# Single-residue changes in a minibinder against a TusA family sulfurtransferase

Target, a TusA family sulfurtransferase: MGEIRVDVRGETCPVPLVEMRKAVKKASPGDIIEIVGTHPASKKEIPMAAHALAIKIISDEQIGDEWKIILQR

Starting minibinder, 89 residues: SKEARRLKNAYALVYPQFESYFPKKIAKKAMKRFKKEVKKEGAKSGKDIMRIYKKVRKEAAKKHPKYAKRIKDEYDDEFEEILEAYMNQ

Here is the predicted structure of the unmutated complex.
């Protein structure tokens, strides 16, 4: 089981969403994808996209001005 | 309705793209134009939604060239794939 880390802090749309999609395509089944960012709109978009792609959301949290979303392929 | 839910979700994905490139007032106008075209064509596929989004984005950039350089079209293929997932589920 692998882990893919995606750092999109400072990036705005569409970059965080696209980088999440690219990580999902690269991941093997069961892999953990950790995404960290700062753009508020992307914190809403990424869970919606994960749902549409049938990707499991492990956690979704805000820490200060940063957010972290953990997905599992 | 299932079709209405798909469109609502697609709109939620598209609007932040306009707002990332254009000031809120311009982004809202572009989004209104986009929704009108989607309804006019009866668009139901992610490819159709993406095509209309790109058309409206281009129109907005021509009207407001100050913001045209912010457009990052190199991500269009990946964004289209996400739209397709929404409209095909």
């Amino acid at each position: 089981m692998g882990e893919i880390r995606v750092d999109v802090r400072g990036e705005t749309c569409p970059v965080p969403l696209v980088e999440m999609r690219k990580a999902v395509k690269k991941a093997s089944p069961g892999d953990i994808i950790e995404i960290v960012g700062t753009h508020p709109a992307s914190k809403k978009e990424i869970p919606m996209a994960a749902h549409a792609l049938a990707i499991k959301i492990i956690s979704d949290e805000q820490i200060g001005d940063e957010w972290k979303i953990i997905l599992q392929r | 309705s299932k079709e209405a839910r798909r469109l609502k979700n697609a709109y939620a994905l598209v609007y932040p793209q306009f707002e990332s490139y254009f000031p809120k007032k311009i982004a809202k106008k572009a989004m209104k134009r986009f929704k009108k075209e989607v309804k006019k064509e009866g668009a139901k596929s992610g490819k159709d939604i993406m095509r209309i989004y790109k058309k409206v984005r281009k129109e907005a950039a021509k009207k407001h060239p100050k913001y045209a350089k912010r457009i990052k079209d190199e991500y269009d293929d990946e964004f289209e794939e996400i739209l397709e997932a929404y409209m095909n589920q």

The site on the target combines a loop from Glu11 to Pro14 with neighbouring helices. Pro14, Val15, Leu17 and Val18 offer a nonpolar surface, bordered by basic Arg21, Lys22 and Lys25. Another stretch presents Glu45 and the nonpolar Met48, Ala49, Ala52 and Leu53. The binder engages the site mainly through helices 1 and 5.

All structures and binding effects here are computed, not measured. Each mutant is made from and compared with the reference, meaning the best design so far.

## Glu78Val

In the Glu78Val mutant, predicted recognition of the target is poorer than in the reference. Glu78, on binder helix 5, rests against target Val18 and forms a salt bridge with Lys25. Valine cannot make that bridge and is less suited to helices. Either could matter, but the mutant has no reliable pose to inspect.

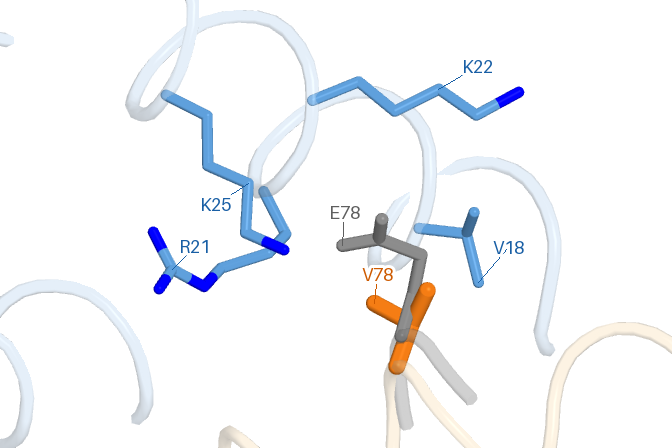
Glu78Val, with the old side chain in gray, the new one in orange, and target Val18, Arg21, Lys22 and Lys25 in blue. In every panel, a dashed line is a polar contact in that particular model; only those that persist from model to model count as bonds in the text.

## Glu78Asp

In silico, Glu78Asp should leave affinity about the same. The shorter acid keeps both the contact with target Val18 and the bridge to Lys25. Binder Gln17 loses its hydrogen bond to target Glu45 at no evident cost, and the reference stays.

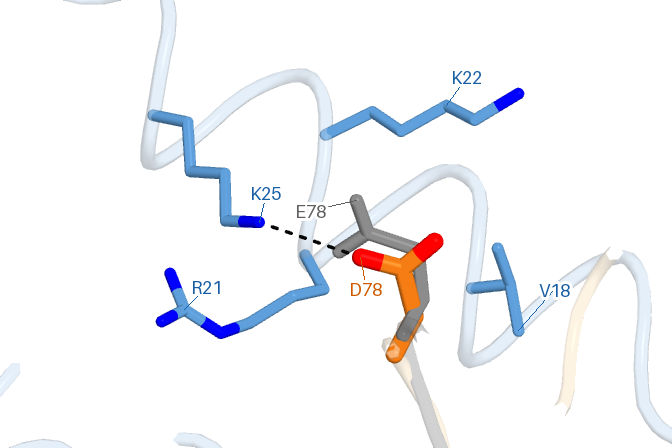
Glu78Asp beside target Val18, Arg21, Lys22 and Lys25.

## Tyr75Glu

Within the binder, the Tyr75Glu change decreases predicted affinity. This helix 5 tyrosine covers target Pro14, Val15 and Val18. The mutant cannot be placed with confidence, but a charged carboxylate is probably a poor substitute for a ring on that nonpolar patch.

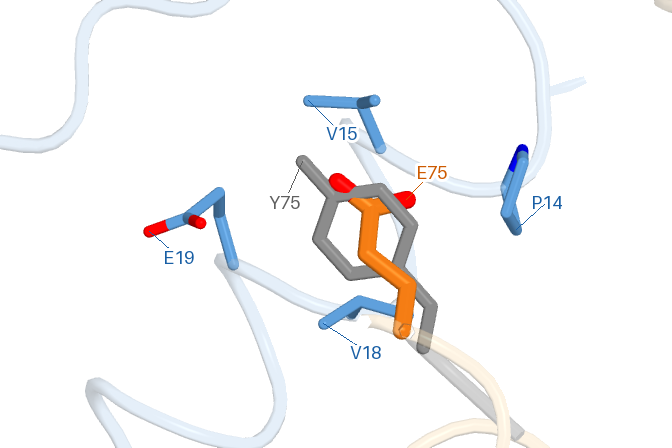
Tyr75Glu with target Pro14, Val15, Val18 and Glu19.

## Glu78Arg

With Glu78Arg, modelled recognition is far poorer than in the reference. The acid that pairs with target Lys25 becomes a positive group near Arg21, Lys22 and Lys25. Repulsion is a reasonable inference, although the bound geometry is uncertain.

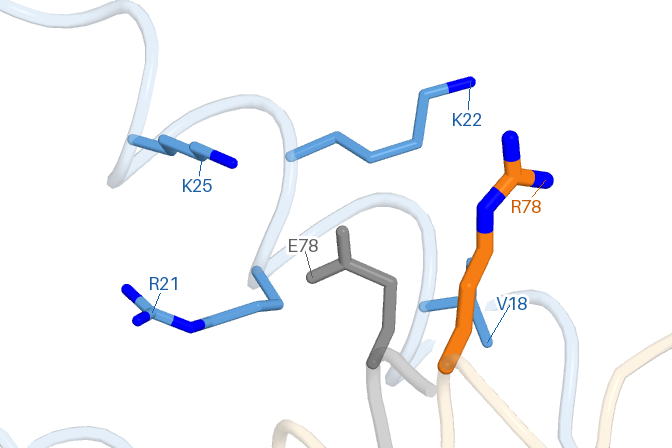
Glu78Arg with target Val18, Arg21, Lys22 and Lys25.

## Asn9Trp

By computation, Asn9Trp should not appreciably alter affinity. Asn9, on binder helix 1, contacts target Met48, and tryptophan reaches His51 as well. The extra contact brings no clear benefit, so asparagine stays.

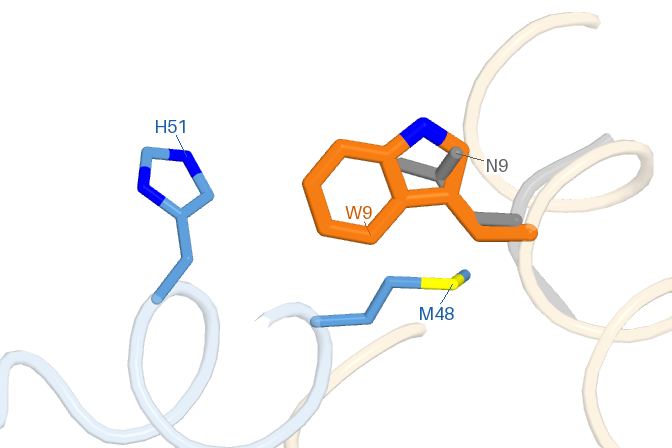
Asn9Trp beside target Met48 and His51.

## Ser20Leu

The Ser20Leu change lowers the binder's expected affinity. Ser20, on helix 1, sits against target Cys13 and hydrogen-bonds to its backbone. Leucine lacks the hydroxyl and may crowd the loop, though there is no dependable pose to confirm this.

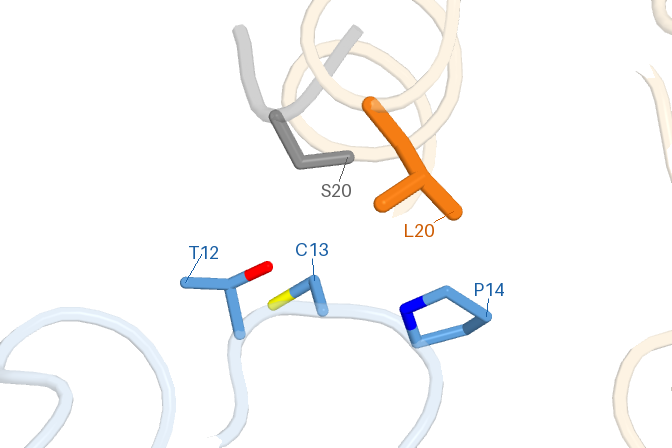
Ser20Leu with target Thr12, Cys13 and Pro14.

## Glu78Lys

In the Glu78Lys mutant, predicted recognition is much poorer than in the reference. Lysine cannot replace the acid's bridge to target Lys25, and the mutant's placement is unresolved. Together with the arginine result, this suggests that the target's basic patch disfavors a positive neighbour.

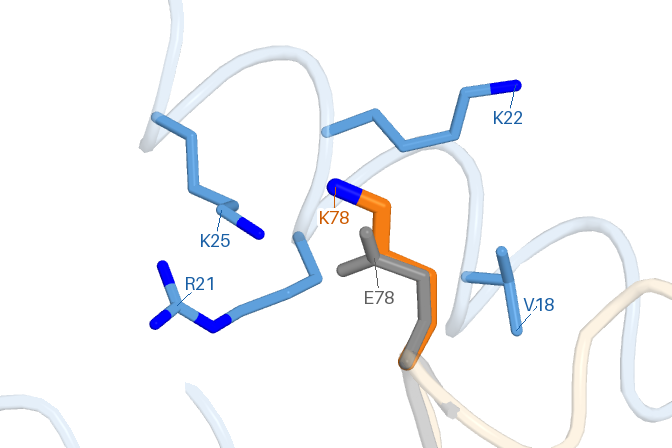
Glu78Lys laid onto the earlier design's pose, with target Val18, Arg21, Lys22 and Lys25.

## Tyr86Ile

In silico, Tyr86Ile should raise affinity greatly, and it becomes the reference. Tyr86, on binder helix 5, lies against target Met48, Ala49 and Ala52 and hydrogen-bonds to the backbone of Met48 and Ala49. Isoleucine keeps only the nonpolar contacts with Met48 and Ala52.

Along the same helix, binder Glu78 now meets target Arg21, Ile82 meets Ala49, and Ala85 meets Leu53. The smaller side chain plausibly lets the helix settle more snugly, outweighing the lost hydrogen bonds, including that from binder Gln17 to target Glu45.

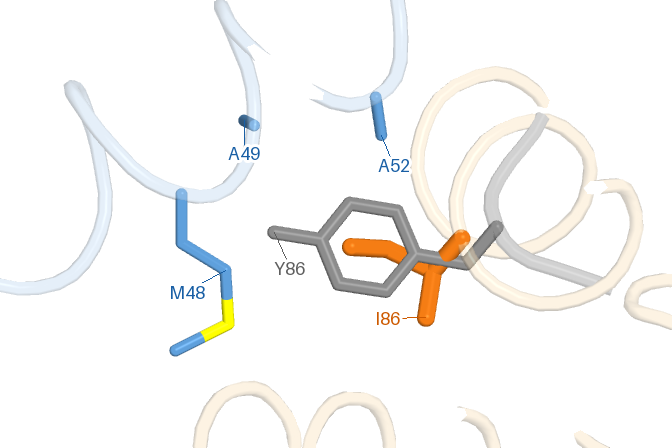
Tyr86Ile with target Met48, Ala49 and Ala52.

## Lys72Asp

Within the binder, Lys72Asp sharply decreases predicted affinity. Lys72 sits in a loop and only grazes target Pro14 and Val15, while aspartate makes no persistent contact. Binder Ser20 loses its backbone bond to target Cys13, and binder Glu78 and Ile82 lose target Arg21 and Ala49, respectively. An acid near target Glu11 may be repelled, shifting the wider interface.

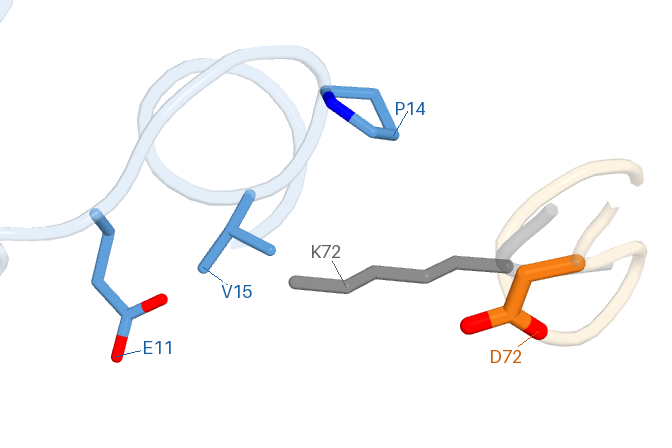
Lys72Asp with target Glu11, Pro14 and Val15.

## Gln89Ile

In the Gln89Ile mutant, computed recognition is about equal to that of the reference. The binder's last residue touches target Ala52 either way, while binder Ala12 loses contact with target Met48. Extra hydrophobicity at this terminus seems to add little, and the change is not kept.

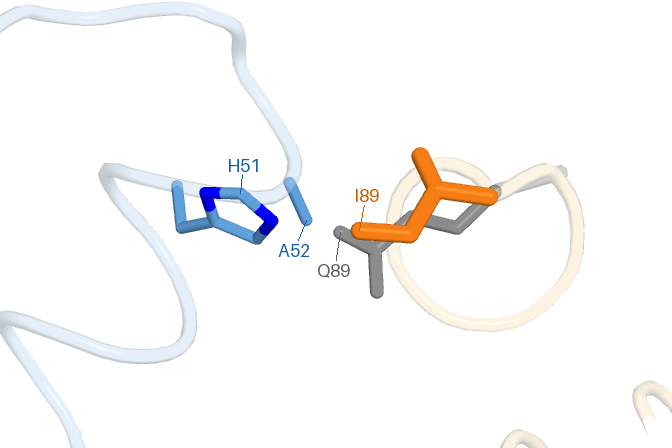
Gln89Ile beside target His51 and Ala52.

## Phe79Leu

According to the calculation, Phe79Leu should lower affinity. Phe79, on binder helix 5, leans on target Leu17, whereas leucine contacts Pro14 instead. Other contacts rearrange: binder Leu13 moves from target Glu45 to Leu17, and binder Gln17 trades Pro14 for a hydrogen bond to Glu45. Binder Glu78 exchanges a contact with target Lys22 for a bridge to Lys25. These gains apparently do not make up for the ring.

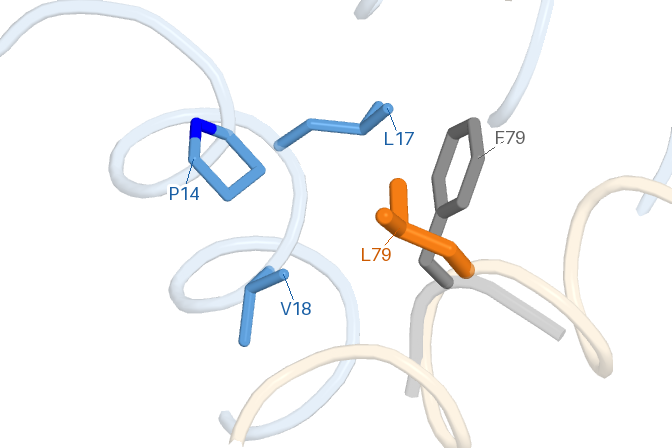
Phe79Leu with target Pro14, Leu17 and Val18.

## Glu78Gln

The Glu78Gln change reduces the binder's modelled affinity. In the current reference, Glu78 lies against target Val18, Arg21 and Lys22, but glutamine retains only Val18. Since the side chains are similar in size, lost attraction to the basic patch is the likely cause.

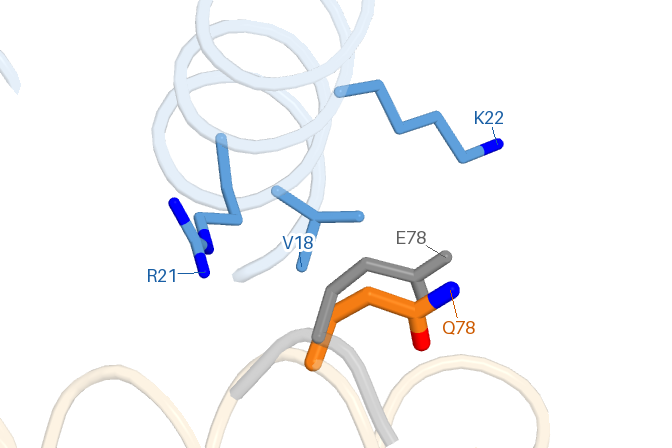
Glu78Gln beside target Val18, Arg21 and Lys22.

## Glu78Gly

In the Glu78Gly mutant, predicted recognition is improved, so the change joins Tyr86Ile in the reference. Glycine gives up target Arg21 and Lys22 and scarcely reaches Val18. Binder Ile82 also loses target Ala49.

The gains lie elsewhere: binder Leu13 contacts target Leu17, Ser20 hydrogen-bonds to target Thr12, and Lys72 forms a salt bridge with target Glu11. Local contacts do not explain the result, but removing the side chain may let the binder sit better against the target loop.

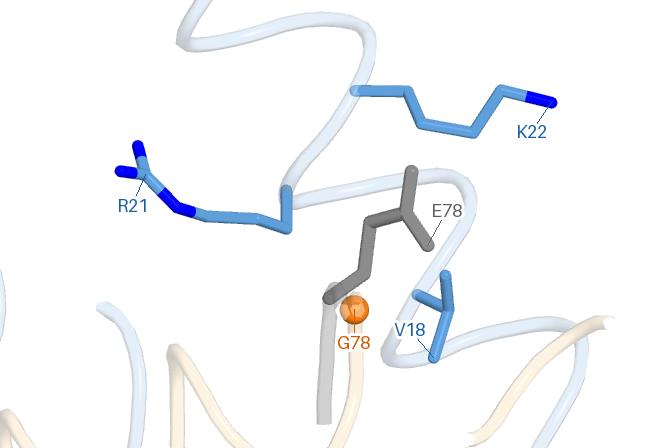
Glu78Gly with target Val18, Arg21 and Lys22.

## Tyr75Val

In silico, Tyr75Val should weaken binding. Binder Tyr75 now hydrogen-bonds to target Glu19 as well as covering Pro14, Val15 and Val18, whereas valine reaches only Pro14. The links from binder Ser20 and Lys72 to target Thr12 and Glu11 also disappear. Alongside Tyr75Glu, this suggests that the position needs the ring's reach as well as nonpolar character.

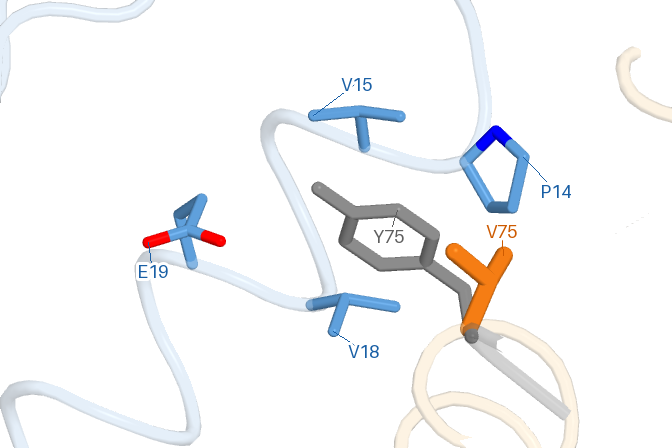
Tyr75Val with target Pro14, Val15, Val18 and Glu19.

## Leu13Phe

Within binder helix 1, the Leu13Phe change greatly decreases expected affinity. Leucine fits against target Leu17, Glu45 and Met48, and phenylalanine keeps these and adds Ala49. However, binder Pro16 loses target Glu45, and binder Ser20 and Tyr75 lose their hydrogen bonds to target Thr12 and Glu19. The larger ring may act as a wedge between the surfaces.

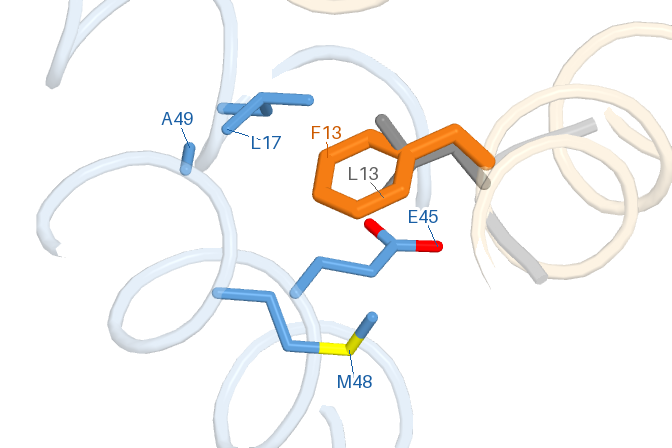
Leu13Phe with target Leu17, Glu45, Met48 and Ala49.

## Gly78Met

With Gly78Met, computed recognition is poorer than in the reference. Where glycine only brushes target Val18, methionine engages Val18, Arg21 and Lys22. Yet binder Ser20, Lys72 and Tyr75 lose their polar links to target Thr12, Glu11 and Glu19, respectively. This supports the idea that bulk here costs interactions elsewhere.

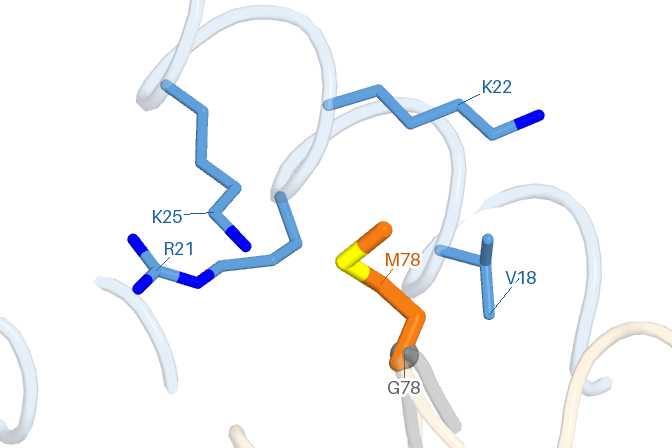
Gly78Met beside target Val18, Arg21, Lys22 and Lys25.

## What this target wants from a binder

The best design carries Tyr86Ile and Glu78Gly. It is predicted to bind far better than the starting design, and its interface is modelled with confidence.

Final sequence: SKEARRLKNAYALVYPQFESYFPKKIAKKAMKRFKKEVKKEGAKSGKDIMRIYKKVRKEAAKKHPKYAKRIKDEYDDGFEEILEAIMNQ

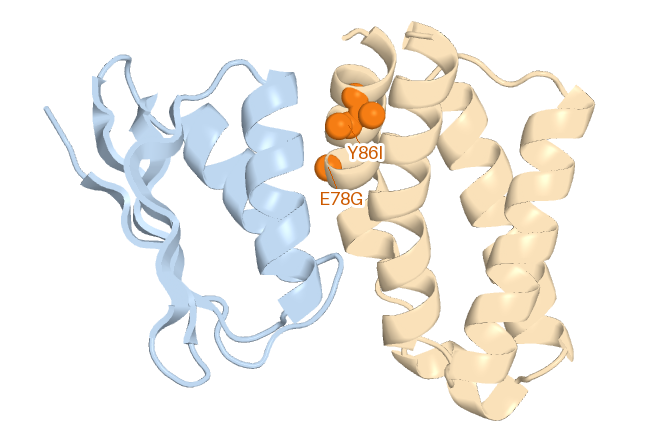
The final complex, with the target in pale blue, the binder in pale orange, and the Glu78Gly and Tyr86Ile changes as orange spheres.

The predictions favor a nonpolar core with carefully sized side chains. Aromatic rings do best at binder position 75, over target Pro14, Val15 and Val18, and at 79, against Leu17. Aliphatic residues beat the rings tried near target Met48, with leucine at binder position 13 and isoleucine at 86. Binder Ile82 and Ala85 extend this surface, though neither is varied here.

Around that core, the favored design has a small hydrogen-bonding residue at 20 for target Thr12 and Cys13, and a lysine at 72 for target Glu11. Binder Glu81, also untested, pairs with target Arg21 and Lys25. At binder position 78, glycine is preferred, with an acid as the fallback, while the changes tried at 9 and 89 make little difference.

The predictions argue most strongly against a positive charge at binder position 78, aspartate at 72 and phenylalanine at 13. They also favor judging each change across the whole interface, since both retained changes give up contacts of their own while other binder residues gain them.